Variants of a minibinder against a bacterial four helix bundle protein

Target, a four helix bundle protein from bacteria: MSYFSFEDLDVWKRGCRVAVEICSLLRDSREWGLRDQMIRAAISISSNIAEGAERSTPRDFARFLDVARGSAAELRTQLYIAVRAEMVSDQAANSLIMELKEISSMLYSLSQQQRAKVKEEDPSHFTLNTSHSPDTSHSAAEPR

Starting minibinder, 68 residues: SGFLKARAEDGRSSDKAAEATAKIFAKIFGADKKLEKRMAEELKKAKNAEELAAVLDKYMEEEEKRQQ

In silico complex, binder last:
């Protein structure tokens, strides 16, 4: 029985391919600032998926997935800018933009799955057997 | 598996993610093994997404200077 790994996640594999394609797309660009920002955002997608998947709690995984989703949105925005700046053609960027929209949707769904586990488990491993005092915390407290 | 030690496995699992990220970076920029290993070691120390981003930013900045 195989150990589940982030390497088995389609969204991680697709994030890795996007990072390679972004580098290829921008290889000859002389707009170093935007190029570096785009490559950074692309690597961040895969990096946060992998790190989150290696965490021991669904809450931590969901947090990393949300960050990865933010990086996917950032990269998509930077692609629109790169097209407007004539760094890449609209045709060359379109497939990556569509892929990033799908990656964003996959990350959202996976993050919601993890958050649903937090709600079901609603356990603190520090739940005391004599605790009947309400916590003074005003936010909907620790487990989410 | 009968003799797994969960805490040790969790540490190696985190190491696996850091190594995967460093490998992607090295593939993109053609970095040598020394840089890849150094980056992986720094990524392994990251406790959250913010620290992870800081390590990535550091190596992206170094790579930008090298390529100018």
């Amino acid at each position: 029985m195989s150990y589940f790994s982030f390497e088995d996640l389609d969204v991680w594999k697709r994030g890795c391919r996007v990072a390679v394609e972004i580098c290829s797309l921008l290889r000859d660009s002389r707009e170093w600032g935007l190029r570096d920002q785009m490559i950074r955002a692309a690597i961040s997608i895969s990096s946060n998926i992998a790190e989150g998947a290696e965490r021991s709690t669904p809450r931590d995984f969901a947090r990393f997935l949300d960050v990865a989703r933010g990086s996917a949105a950032e990269l998509r925005t930077q692609l629109y800018i790169a097209v407007r700046a004539e760094m890449v053609s609209d045709q060359a960027a379109n497939s990556l933009i569509m892929e990033l929209k799908e990656i964003s949707s996959m990350l959202y769904s996976l993050s919601q799955q993890q958050r649903a586990k937090v709600k079901e488990e609603d356990p603190s491993h520090f739940t005391l057997n004599t605790s009947h005092s309400p916590d003074t915390s005003h936010s909907a407290a620790e487990p989410r | 598996s009968g003799f797994l030690k969960a805490r040790a496995e969790d540490g190696r699992s985190s190491d696996k993610a850091a190594e995967a990220t460093a490998k992607i970076f090295a593939k993109i920029f053609g970095a040598d093994k020394k840089l890849e290993k150094r980056m992986a070691e720094e990524l392994k120390k990251a406790k959250n997404a913010e620290e992870l981003a800081a390590v990535l930013d550091k190596y992206m900045e170094e790579e930008e200077k090298r390529q100018q």

The site was a largely helical surface of the target, with a nonpolar strip (Phe6, Cys16, Ala19, Cys23, Ile39, Ile43, Ala50) and a polar, mostly charged border (Arg35, Asp36, Arg40, Ser47, Glu51, Glu54). The binder's first helix lay along the strip, and its third helix covered much of the border. All structures and changes in binding described here came from computational prediction, and none was measured in an experiment.

1. S13L/N48Y, made on the starting design, was expected to reduce affinity. The binder's loop residue Ser13 had hydrogen-bonded to target Glu54, while its Asn48, also in a loop, only grazed target Arg55 and Phe64. Leucine has no hydroxyl to offer a carboxylate, a plausible cost, but the variant could not be placed reliably and neither swap was tested alone.

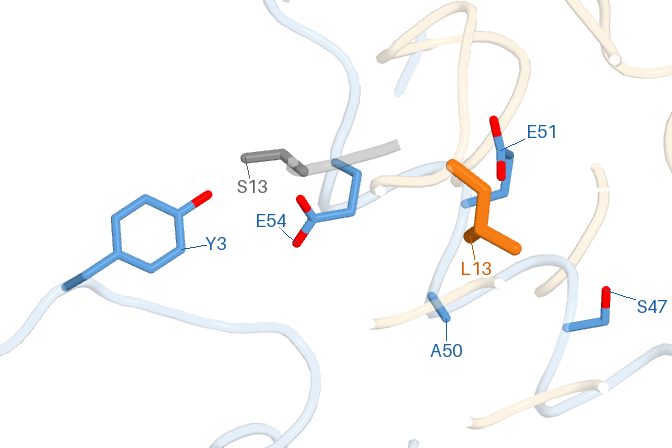
S13L laid onto the earlier design's pose, with the old side chain in gray, the new one in orange and target residues, including Glu51 and Glu54, in blue. These views use one predicted model apiece and draw its polar contacts as dashes; the discussion ignores those that don't recur across predictions.

2. With T21V/I28L, predicted affinity fell sharply. In the binder's first helix, Thr21 had hydrogen-bonded to target Ser47, and Ile28 had nestled among target Ala19, Cys23 and Ile43. Both swaps roughly preserved size, so the lost hydroxyl or the altered branching may have mattered. No dependable pose emerged to distinguish the two.

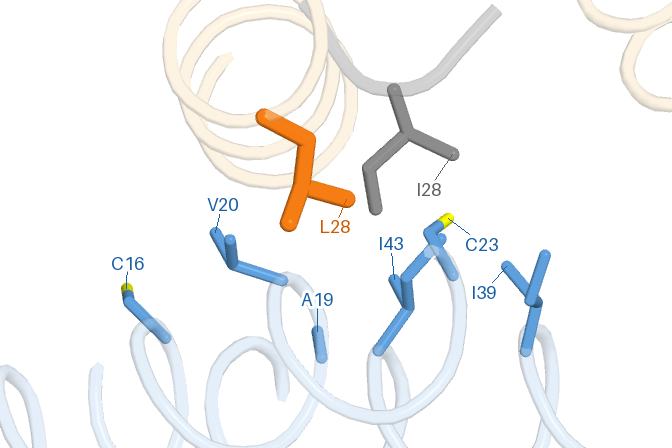
I28L among target Ala19, Val20, Cys23 and Ile43.

3. Predicted binding was reduced by A17S/Q67K. Binder Ala17, in the first helix, had rested against target Ala50, and binder Gln67, at the end of the third, had hydrogen-bonded to target Arg35. The new arrangement was uncertain, but serine may have put a hydroxyl in a nonpolar contact, and lysine may have been repelled by the arginine.

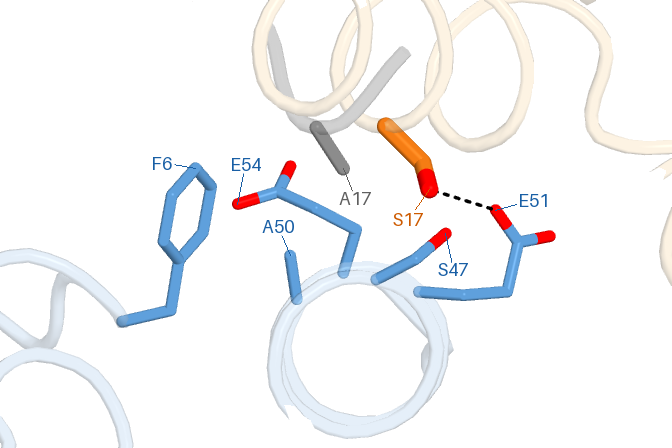
A17S beside target Phe6, Ala50 and Glu51.

4. A46G/L52A was expected to hurt badly. Leu52, in the binder's third helix, had lain across target Ser47 and Glu51, whereas its loop residue Ala46 only brushed target Glu51 and Arg55. Shortening the leucine probably removed packing, and glycine may have loosened the loop, although there was no trustworthy complex in which to check.

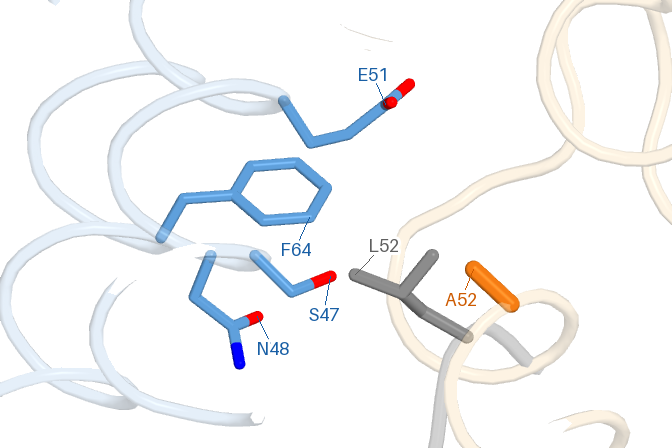
L52A overlaid on the earlier pose, with target Ser47, Asn48, Glu51 and Phe64.

5. For S13H/D57Y, predicted affinity fell steeply. Binder Asp57, in the third helix, had formed a salt bridge with target Arg40, which a neutral tyrosine could not maintain. Histidine may also have disturbed the hydrogen bond from binder Ser13 to target Glu54. The variant found no convincing placement, leaving each swap's share unknown.

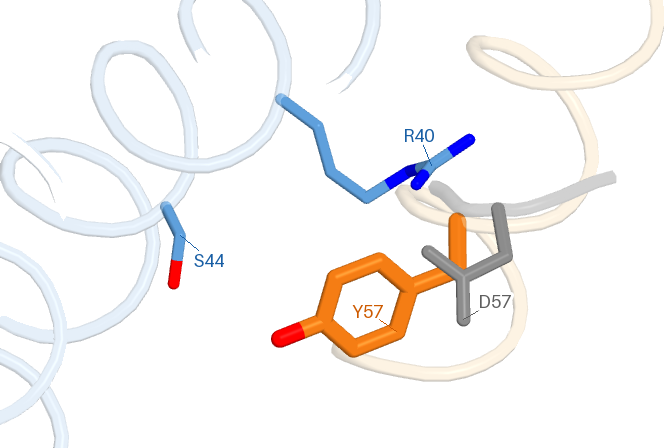
D57Y superimposed on the earlier pose, near target Arg40 and Ser44.

6. F29E/M60V greatly reduced predicted binding. Binder Phe29 and Met60, from the first and third helices, had both touched target Ile39, and the methionine also reached target Asp36 and Arg40. The new contacts could not be read with confidence. Glutamate presumably brought charge onto a greasy patch, while valine offered less reach and is less suited to a helix.

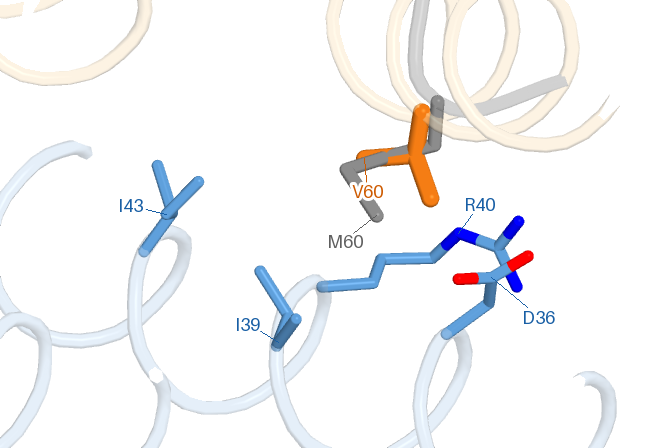
M60V set on the earlier pose, with target Asp36, Ile39, Arg40 and Ile43.

7. F29D alone was expected to reduce affinity severely. The binder's aromatic ring against target Ile39 gave way to a short carboxylate, and no reliable pose remained. One swap at this position was therefore enough for a large predicted loss, probably because it removed nonpolar packing and introduced a charge that is costly to shield from water.

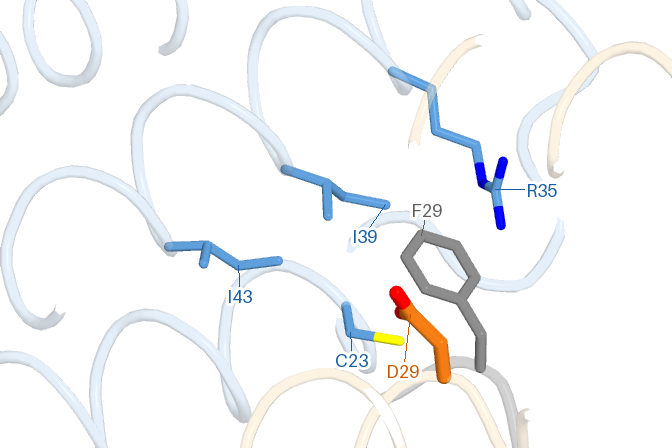
F29D laid onto the earlier pose, with target Cys23, Arg35, Ile39 and Ile43.

8. After A17V/F29V, predicted binding was again much reduced. These binder positions had faced target Ala50 and Ile39, respectively, and both stayed nonpolar. Valine may have been too bulky for the first contact and too short for the second. The placement was doubtful, but the round suggested that shape mattered as well as hydrophobicity.

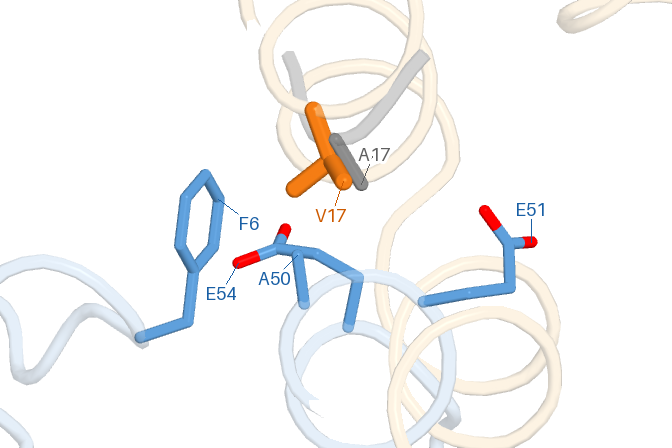
A17V overlaid on the earlier pose, beside target Phe6, Ala50 and Glu51.

9. S13W/A49V was expected to hurt. Tryptophan replaced the binder serine that had bonded to target Glu54, and valine enlarged binder Ala49, which had sat in the third helix against target Phe64 and Val67. Crowding at either place was possible, though the complex was too uncertain to show it. The starting design remained the running best.

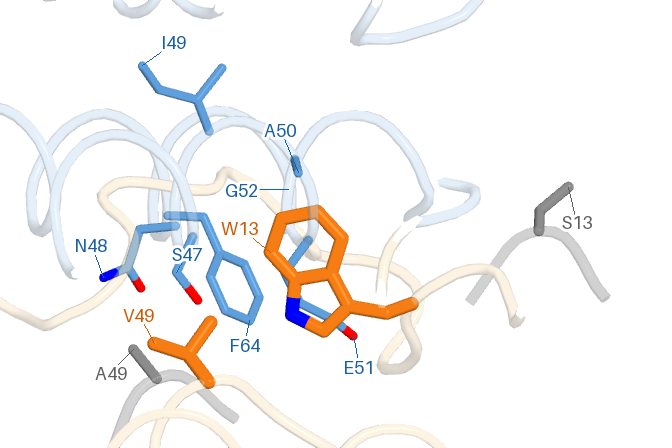
S13W/A49V on the earlier pose, with target residues including Ser47, Ala50, Glu51 and Phe64.

10. With A53D/L56F, predicted affinity rose, and the variant became the running best. Both swaps lay in the binder's third helix, where position 53 made no steady target contact before or after. Binder Leu56 had packed against target Arg40, Ile43 and Ser44, and phenylalanine kept the arginine and isoleucine contacts. The pose also shifted: binder Phe3 gained backbone hydrogen bonds with target Ser44 and Asn48, and binder Ala6 met target Phe64. In exchange, binder Ser13 and Thr21 lost their packing against target Glu54 and Ser47, and binder Lys47 lost its backbone bond with target Arg55. The broader ring may have encouraged this reseating, but the two swaps were never separated.

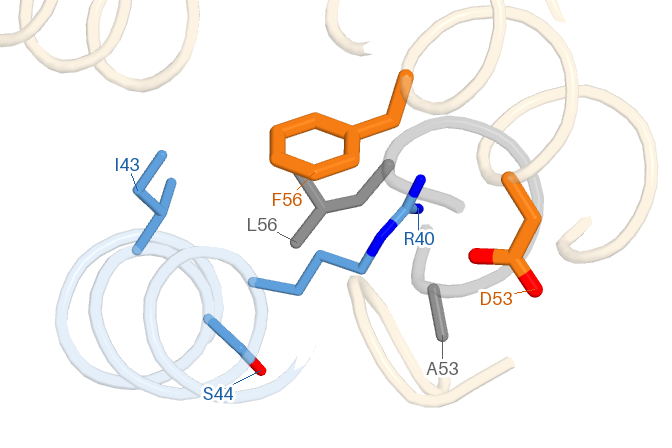
A53D/L56F with target Arg40, Ile43 and Ser44.

11. A20R, made on the new running best, was expected to reduce affinity drastically. Binder Ala20 had pointed from the first helix toward target Phe6. A long, positively charged side chain probably fitted poorly against that aromatic surface, though no credible pose was available to confirm it.

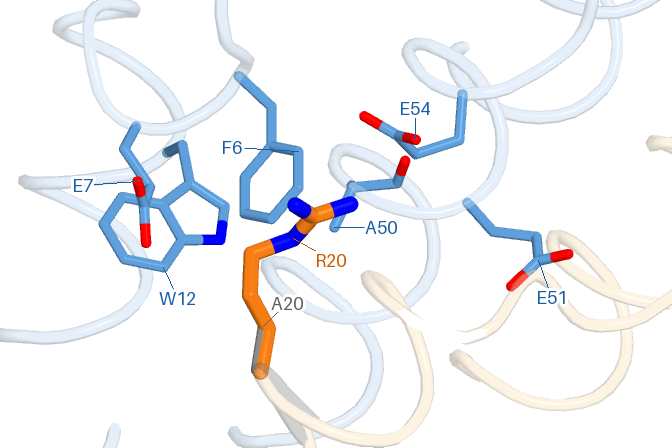
A20R superimposed on the earlier pose, near target Phe6, Trp12 and Ala50.

12. K16R/A17L made predicted affinity fall a long way. In the running best, binder Lys16 hydrogen-bonded to target Tyr3 and leaned on target Glu54, while its first-helix neighbour Ala17 fitted against target Ala50 and Glu51. The variant's position was unresolved. Leucine may have propped the helix away from the target, or arginine's wider head may have fitted badly despite keeping the charge.

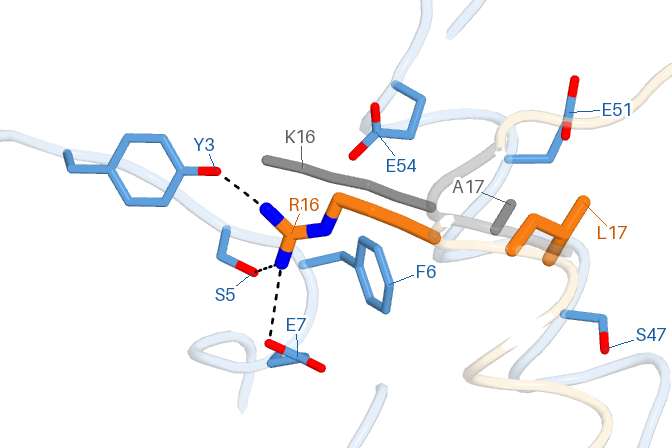
K16R/A17L with target Tyr3, Phe6, Glu51 and Glu54.

13. Predicted binding was heavily reduced with K16R/I28N. Binder Ile28 had filled a nonpolar patch formed by target Ala19, Val20, Cys23 and Ile43, where an asparagine amide would probably find few partners. K16R was common to this round and the previous one, however, and without a reliable pose or a single swap it could not be cleared.

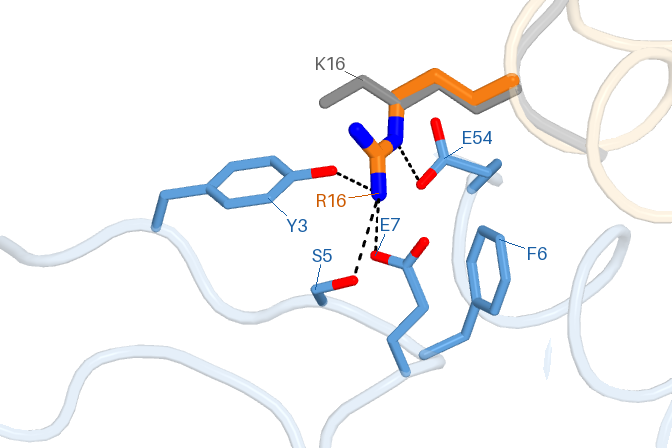
K16R near target Tyr3, Ser5, Glu7 and Glu54.

14. E64R was expected to enhance affinity greatly and was carried into the running best. Glu64, in the binder's third helix, had held a negative charge close to target Asp36. Arginine formed a salt bridge with that aspartate and also lay against target Trp32. The gain belonged to this one swap, and probably reflected relief of the repulsion together with the new contacts.

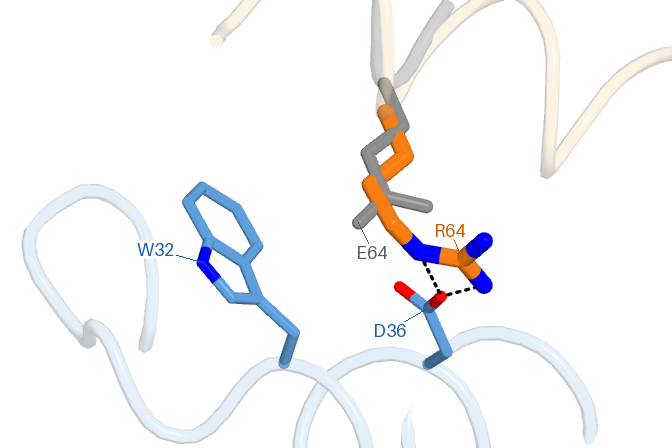
E64R with target Trp32 and Asp36.

15. For K5S/T21V, predicted affinity fell sharply. Binder loop position 5 stayed marginal, skimming target Asn48 and Val67 as lysine and only the asparagine as serine. Binder Val21 still touched target Ser47 but could not make threonine's hydrogen bond. As in round 2, a large loss accompanied T21V, suggesting that the hydroxyl mattered.

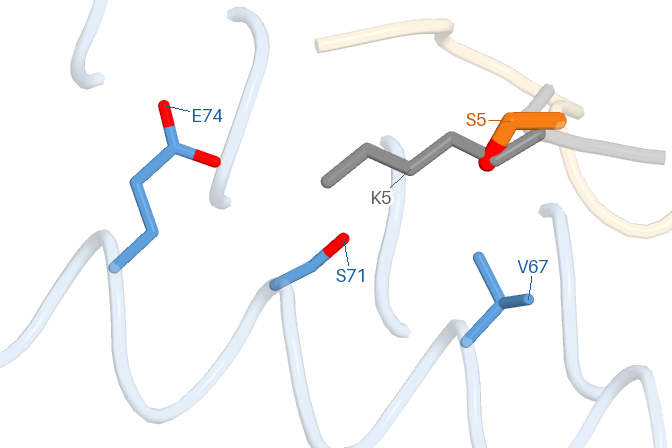
K5S near target Val67, Ser71 and Glu74.

16. K5S/R7L left predicted binding essentially unchanged, and neither swap was kept from this round. In the binder's opening loop, Ser5 only grazed target Val67, while Leu7 packed against target Glu51 and Phe64, where the arginine had merely brushed target Arg63. Binder Phe3 lost its backbone bond with target Asn48, perhaps offsetting that packing. Because K5S was tolerated here, T21V became the likelier cause of the loss in round 15.

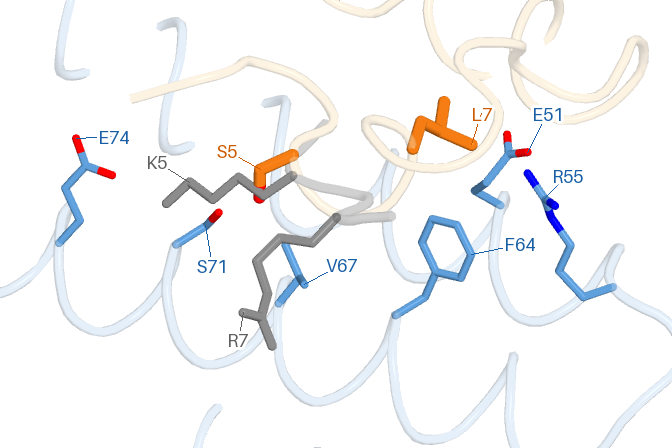
K5S/R7L with target Glu51, Arg55, Phe64 and Val67.

17. R7L/A20H improved predicted binding and became the running best. Binder Leu7 settled against target Phe64. Where binder Ala20 had reached only target Phe6, histidine also touched target Trp12, Ser46, Ser47 and Ala50 and hydrogen-bonded to that Ser46. Elsewhere, binder Ala6 gained a backbone bond with target Arg63, and binder Ile24 reached target Ala19. A compact, polar ring may have suited this partly aromatic hollow as the long arginine of round 11 did not. The contacts pointed toward A20H, but neither swap was isolated.

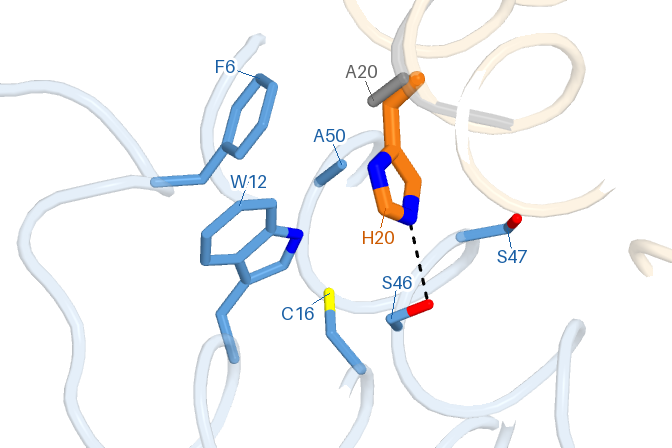
A20H among target Phe6, Trp12, Ser46, Ser47 and Ala50.

The best design overall came from round 17 and carried R7L/A20H/A53D/L56F/E64R. Its interface was modelled with confidence, and its predicted binding was greatly improved over the start.

Final sequence: SGFLKALAEDGRSSDKAAEHTAKIFAKIFGADKKLEKRMAEELKKAKNAEELDAVFDKYMEEERKRQQ

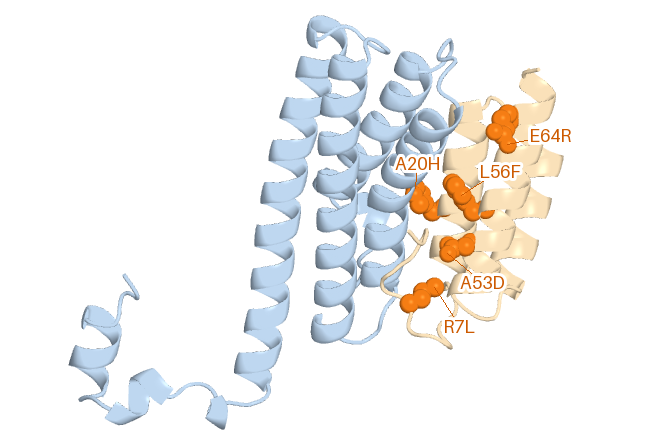
The whole final complex, with the target in pale blue, the binder in pale orange and the side chains that differ from the start as orange spheres.

Along the binder's first helix, the predictions favored substantial nonpolar side chains at Ile24, Ile28 and Phe29, covering the target's strip around Ala19, Cys23, Ile39 and Ile43. They also favored a small residue at binder position 17 against target Ala50, threonine at 21 to bond with target Ser47, and histidine at 20 beside target Phe6, Trp12 and Ser46. The histidine came paired with binder Leu7 on target Phe64.

Along the third helix, the preferred design placed binder Phe56 (introduced with Asp53) and Met60 over target Ile43 and Ile39, and set opposite charges along the border: binder Asp57 by target Arg40, and binder Arg64 by target Asp36. In the final model that binder arginine retained its contact with target Trp32 but not its salt bridge, so packing and removal of the acid may have mattered more than the ion pair.

The clearest things to avoid in the binder, by these predictions, were an acid at position 29 or 64 and arginine at 20. With less certainty, because the swaps came in pairs, they also disfavored losing the hydroxyl at 21, enlarging 13 or 17, shortening 52 or 60, and replacing Lys16, Ile28 or Asp57.